Mutational analysis of a nanobody against an Acidithiobacillus nucleotidyltransferase domain protein

The target was a polymerase beta nucleotidyltransferase domain-containing protein from Acidithiobacillus.

Target sequence: MLAGDRIRLQAQNQARSMRNAATVRIVPLLKNKLDPNHVWIFGSVARGEPSASSDIDILVEMGSTKTDLPFKERLRLIGDVCDEADVPFHCDIIAMTRGEIQQKIAAGNHFFVRLWHEKEAIYER

Starting nanobody, numbered sequentially along the chain: QVQLVESGGGLVQAGGSLRLSCAASGFTVSSTAMAWYRQAPGKEREWVAAISSGSGSTKYADSVKGRFTISRDNAKNTVYLQMNSLKPEDTAVYYCYVFLDDDYWGQGTQVTVSA

Predicted complex (target, then binder):
């Protein structure tokens, strides 16, 4: 096995490990707090390319019972999820309503367009 | 059942124009954002243009601004992409897209722009 192949395999194994940890530890907490319709990963973990210091990037589509949740309360609940999950990596969570996601698709923001292209579902209702 | 059907693609010379149509069923086009994507051979699918719900404000990728116009006809439940001043690099399969309870894609329509 070439050195470059070993590095790619290691990154792929780390991505799988981080995705599995998110599914087992983060998703149940999100289900409890945000009643999601979808939970997606994106970024380097979704691409299979994480480095040793990579975060896991997560987008949550909040369920209909949470559409009126104030932004400050979303941030608080996200912080609680990250603290309670006890995972050995940083997690970055964005929580949006379905309507907010649809507005982001319409806006064509470069960050969101890339995110939406590379997204991978780890939970759907 | 949600369905998107694109039409209007074809072969055109550089500088020419085409109008793509996306006929939607199973939902109302004015009730949500809709977008056009394209995929050129050997490239990743890329966002091209979008139209918002309600007011119908529009946004475009930099590569098509000033040349392409997205619009909708609510009576026909159809979204359009008017493509003017076409270039060979616009050659791609064009897809209509909506996110409702899930991702929904049309089958695509081929646009080929010859030099």

All structures and changes in binding described here were predicted by computation, and none was measured.

Step 1. K59R replaced the binder's CDR2 lysine, which rested against target Ala107. The mutant came out behind the starting design, the initial reference, in the prediction. It could not be placed reliably, perhaps because the broader guanidinium group fitted poorly there.

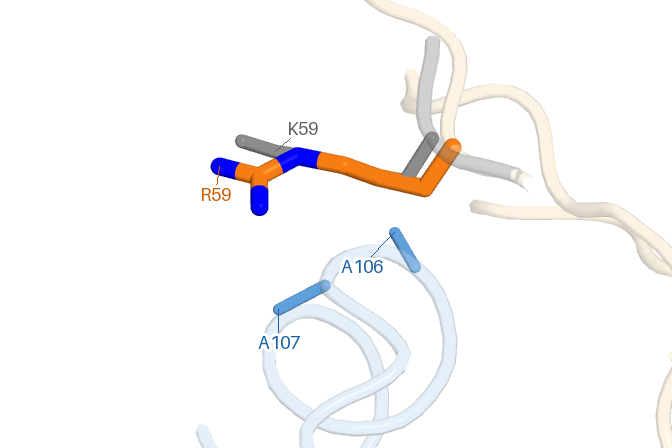
K59R near target Ala106 and Ala107, with the old side chain gray, the new one orange and target residues blue. Throughout, dashed lines are the polar contacts of just the one model drawn; the discussion ignores those that don't recur across predictions.

Step 2. Y97W altered a CDR3 tyrosine that packed against target Ile105 and Trp116 and hydrogen-bonded to the latter. The modelled interaction got much weaker, and no dependable pose emerged. Tryptophan lacks the hydroxyl and was probably too bulky.

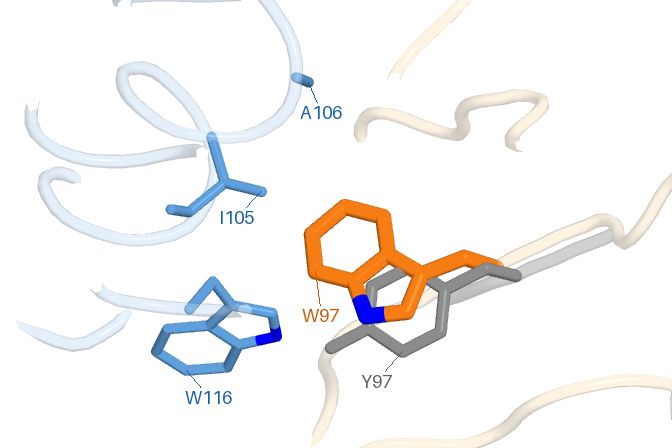
Y97W with target Ile105, Ala106 and Trp116.

Step 3. F99Y added a hydroxyl to a CDR3 ring that lay against target Trp40, Glu61, Ile101, Ile105 and Trp116, with its backbone bonded to Gln102. The mutation was computed to be favorable and entered the reference. Tyr99 kept these contacts and added hydrogen bonds to His38 and Glu61, apparently satisfying the polar edge of a largely hydrophobic pocket.

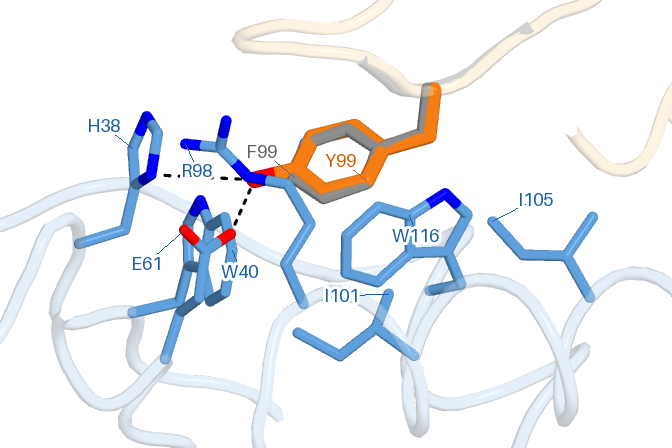
F99Y with target His38, Trp40, Glu61 and neighboring residues.

Step 4. Y99N exchanged that packed, hydrogen-bonded ring for a short amide. The design fell far behind in the prediction and had no reliable pose. Asparagine was probably too small and polar to fill the pocket.

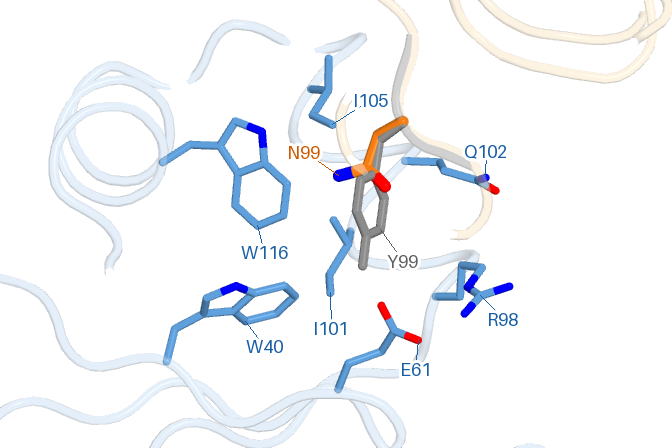
Y99N laid onto the earlier design's pose, near target Trp40, Glu61 and Trp116.

Step 5. Y99P put proline at the same site, where both ring and backbone engaged the target. This was expected to hurt severely. The complex could not be modelled with confidence, plausibly because proline removed the ring and constrained the backbone facing target Gln102.

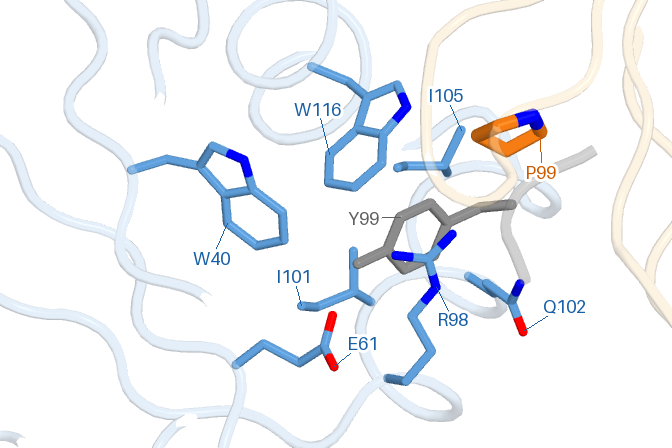
Y99P with target Trp40, Gln102 and Trp116.

Step 6. D103E lengthened a CDR3 side chain that formed a salt bridge with target Lys119. The modelled interaction got stronger, and the mutation was carried forward. Glu103 made the same bridge, so the contacts alone did not explain the gain, although longer reach may have improved the geometry.

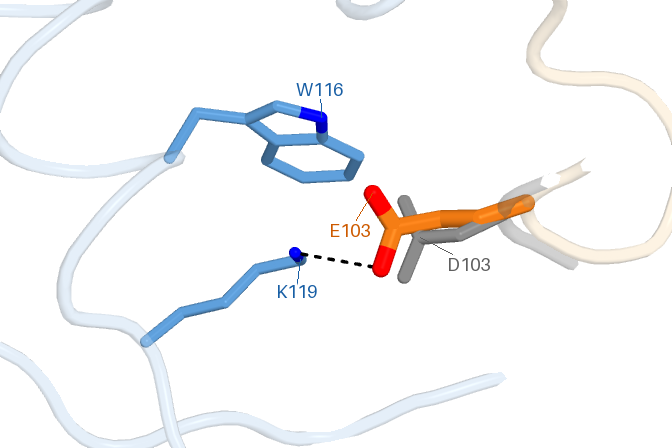
D103E with target Trp116 and Lys119.

Step 7. K59S shortened the binder lysine lying on target Ala107. The prediction was essentially unchanged, and the reference kept lysine. Ser59 still touched Ala107 and hydrogen-bonded to the backbone of Ala106 and Ala107, while binder Ala33 picked up contact with Gln102. A positive charge at position 59 thus seemed dispensable.

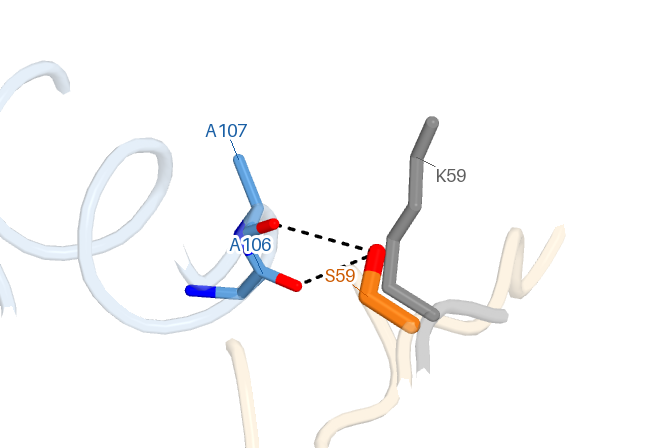
K59S with target Ala106 and Ala107.

Step 8. Y99D substituted a carboxylate for the binder ring lying among target Trp40, Glu61, Ile101 and Ile105. It was computed to be strongly unfavorable, with no trustworthy pose. Aspartate probably forfeited the packing and brought a like charge toward Glu61.

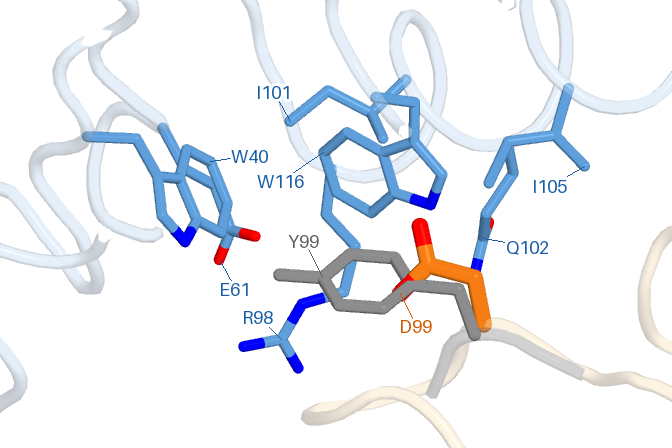
Y99D laid onto the earlier design's pose, near target Trp40, Glu61 and Ile101.

Step 9. D101N neutralized a CDR3 aspartate that only grazed target His38 and Arg98. The mutant came out far behind in the prediction. Asn101 was equally peripheral, so direct contacts offered no explanation. Longer-range attraction to Arg98 or the shape of the loop may have suffered.

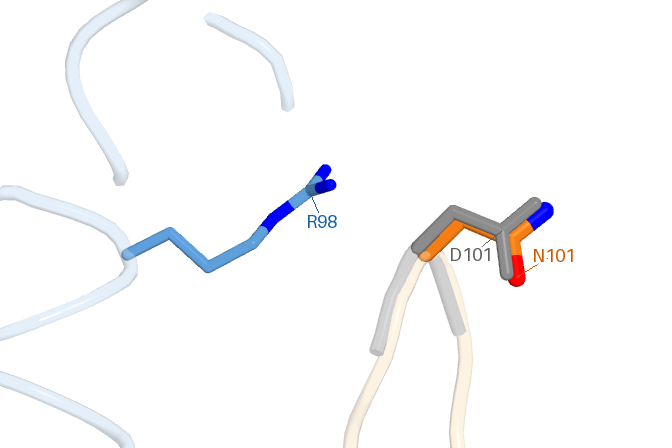
D101N with target Arg98.

Step 10. A33V enlarged a CDR1 residue resting on target Ala106, and S53A changed a CDR2 residue with no persistent target contact. Together they were expected to help, and both joined the reference. Val33 packed against Gln102 as well as Ala106, while Ala53 stayed uninvolved. Binder Glu103 gained a hydrogen bond to Trp116, whereas Glu44 lost its bond to His117 and Lys59 left Ala107. Fuller packing by valine was a plausible cause, but neither mutation was tested alone.

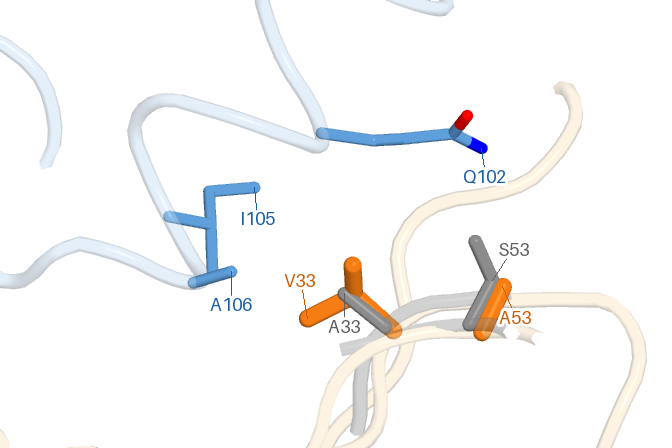
A33V and S53A with target Gln102, Ile105 and Ala106.

Step 11. L100W replaced a CDR3 leucine whose contact was a backbone hydrogen bond to target Arg98. The modelled interaction weakened sharply. Trp100 lost that bond and merely brushed Arg98 and Gln102, although binder Val33 reached Ile105 and Lys59 regained Ala107. The large indole may have displaced the loop.

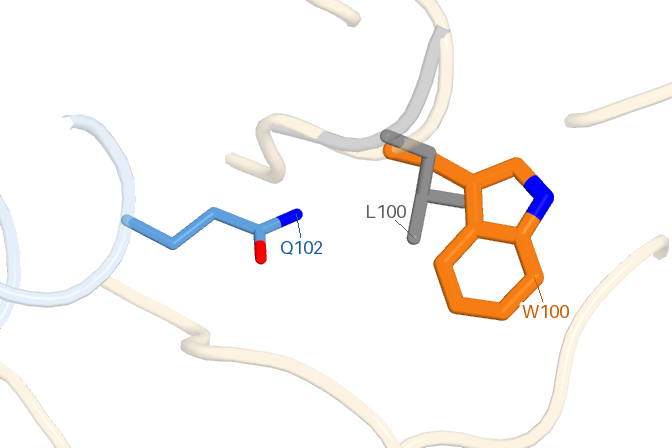
L100W with target Gln102.

Step 12. Y99F and E103D restored the starting residues at binder positions bonded to target His38 and Glu61, and to Trp116 and Lys119, respectively. The pair came out behind in the prediction. Phe99 kept most of its packing and Asp103 the salt bridge, and Val33 reached Ile105. However, the hydrogen bonds to His38, Glu61 and Trp116 disappeared, which probably accounted for the decline.

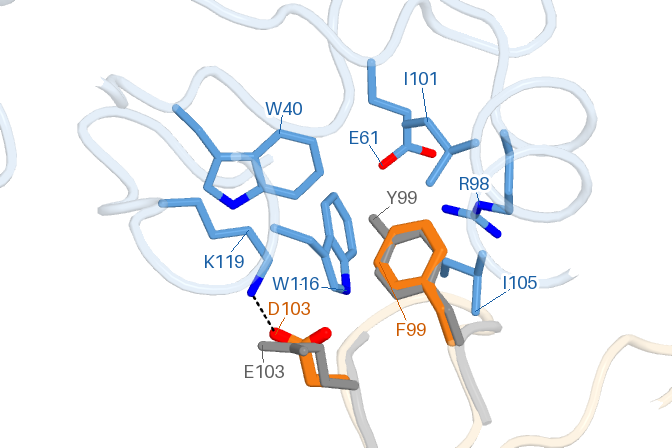
Y99F and E103D with target Glu61, Trp116 and Lys119.

Step 13. L100R introduced a positive charge where the binder backbone bonded to target Arg98. The mutation was computed to be unfavorable. That bond survived, but binder Glu103 lost its hydrogen bond to Trp116, suggesting a subtle shift in CDR3.

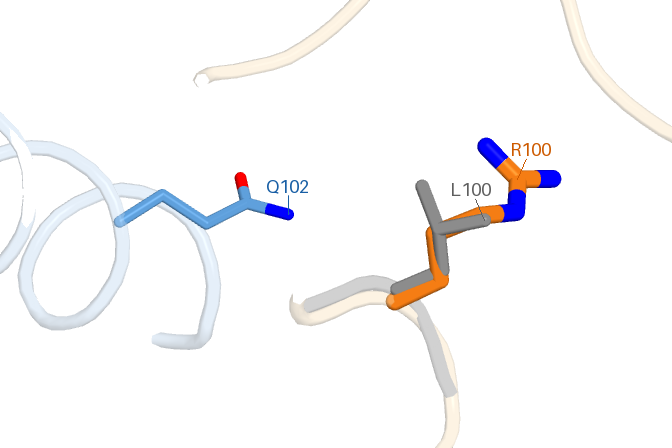
L100R with target Gln102.

Step 14. Y99H placed a smaller aromatic ring at the binder position spanning target His38 to Trp116. The modelled interaction became much weaker. His99 retained bonds to Glu61 and Gln102 and packed on Trp40, Ile101 and Trp116, but lost His38, Arg98 and Ile105. It apparently underfilled the pocket, and added contacts from binder Val33 and Lys59 did not compensate.

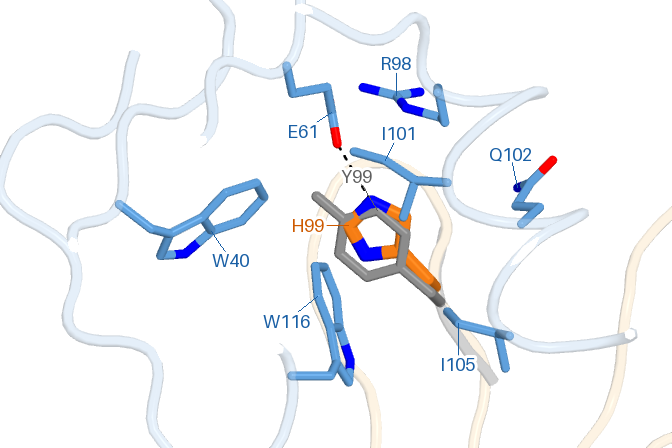
Y99H with target Trp40, Glu61, Ile105 and Trp116.

Step 15. Y99F, this time alone, removed the binder hydroxyl bonded to target His38 and Glu61. It was expected to hurt greatly and yielded no reliable pose. This supported a role for the hydroxyl, although the severity was unexplained, since Phe99 had docked in the starting design and in step 12.

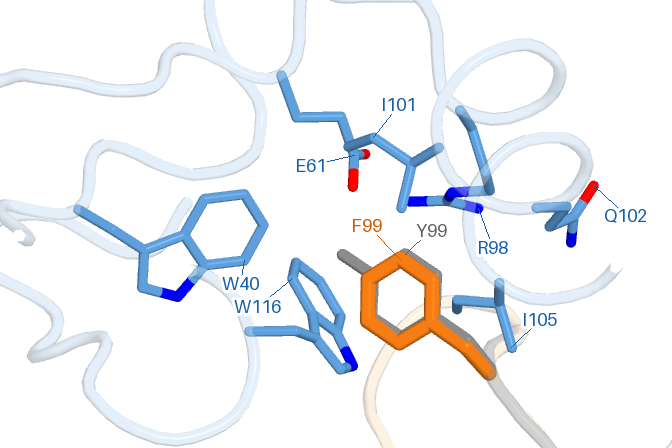
Y99F laid onto the earlier design's pose, near target Trp40, Glu61 and Trp116.

Step 16. T32N changed a CDR1 threonine that by then only skimmed target Gln102, while Y99N again replaced the ring in the pocket. The combination landed far behind in the prediction and could not be positioned confidently. Y99N alone had done likewise in step 4, so little could be inferred about Asn32.

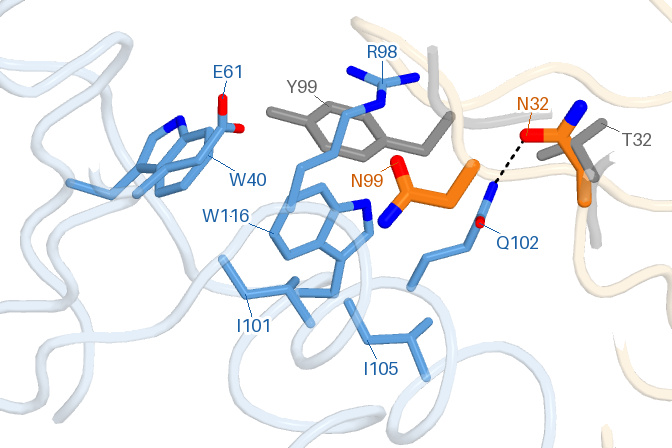
T32N and Y99N with target Trp40, Glu61 and Gln102.

Step 17. Y99V put a branched aliphatic residue in place of the binder's pocket tyrosine, and E103D shortened the side chain bonded to target Trp116 and Lys119. The pair was computed to be highly unfavorable, and no credible pose resulted. Loss of the ring was the likelier cause, given the other position 99 variants, but the effects were not separated.

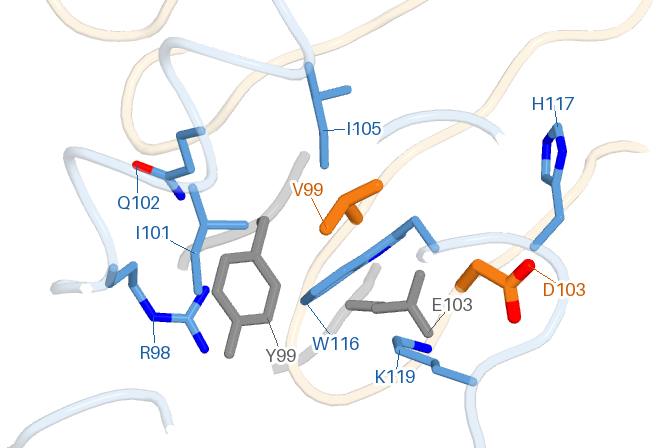
Y99V and E103D with target Ile105, Trp116 and Lys119.

Step 18. L100T placed a small polar residue where the binder backbone met target Arg98. The modelled interaction got weaker. As with arginine, the backbone bond persisted while the bond from binder Glu103 to Trp116 was lost, and Val33 gained contact with Ile105. Leucine may have supported the loop's conformation better than any replacement tried.

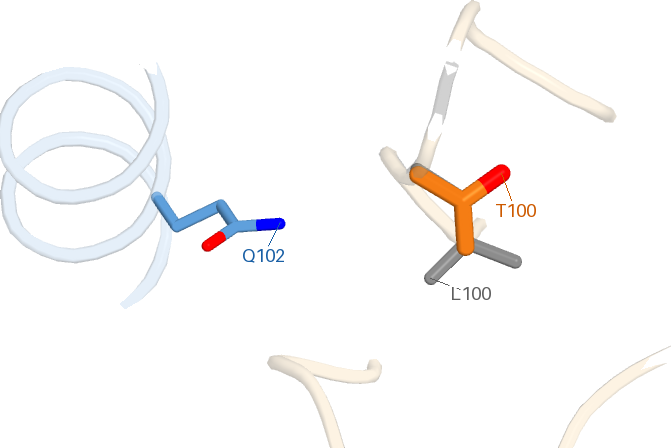
L100T with target Gln102.

Step 19. T32R in CDR1 and S52D in CDR2 added charges at positions with only marginal contact to target Gln102 and Ala106, respectively. The design came out far behind in the prediction. Both contacts stayed marginal and did not explain the loss. Unpaired charges near the interface may have been costly, but neither mutation could be singled out.

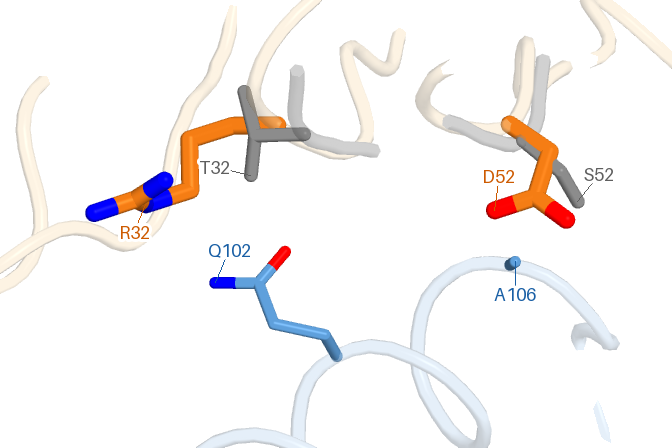
T32R and S52D with target Gln102 and Ala106.

The best design was the reference established in step 10, carrying A33V, S53A, F99Y and D103E. It came out far ahead of the starting nanobody in the prediction, with a confidently modelled interface.

Final sequence: QVQLVESGGGLVQAGGSLRLSCAASGFTVSSTVMAWYRQAPGKEREWVAAISAGSGSTKYADSVKGRFTISRDNAKNTVYLQMNSLKPEDTAVYYCYVYLDDEYWGQGTQVTVSA

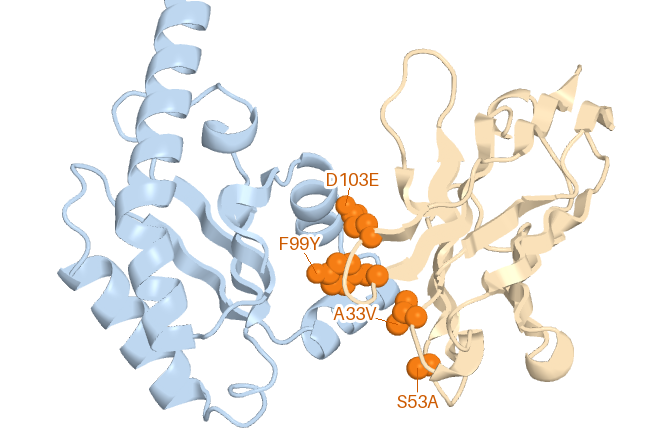
The final complex, with the target pale blue, the binder pale orange and side chains differing from the start shown as orange spheres.

The predictions favored a binder anchored by CDR3. Tyrosine suited position 99 best, with its ring against target Trp40, Ile101, Ile105 and Trp116 and its hydroxyl reaching His38 and Glu61. They also favored binder Tyr97 against Ile105 and Trp116, glutamate at 103 for Lys119 and Trp116, and retention of Leu100 and Asp101 near Arg98.

Outside CDR3, the preferred model had compact nonpolar binder residues, Val33 and Ala50, on the target helix at Ala106. Framework Trp47 covered Ala107, Gly108 and Val113 and bonded to the Ile105 backbone, while Glu44 rested on His117. Of these binder positions, only 33 was varied. Binder Asp102 remained near the like-charged target Glu124, a possible liability that went untested.

The predictions argued against removing the ring or hydroxyl at binder position 99, enlarging Tyr97, replacing Leu100, neutralizing Asp101, placing arginine at 59, or combining Arg32 with Asp52.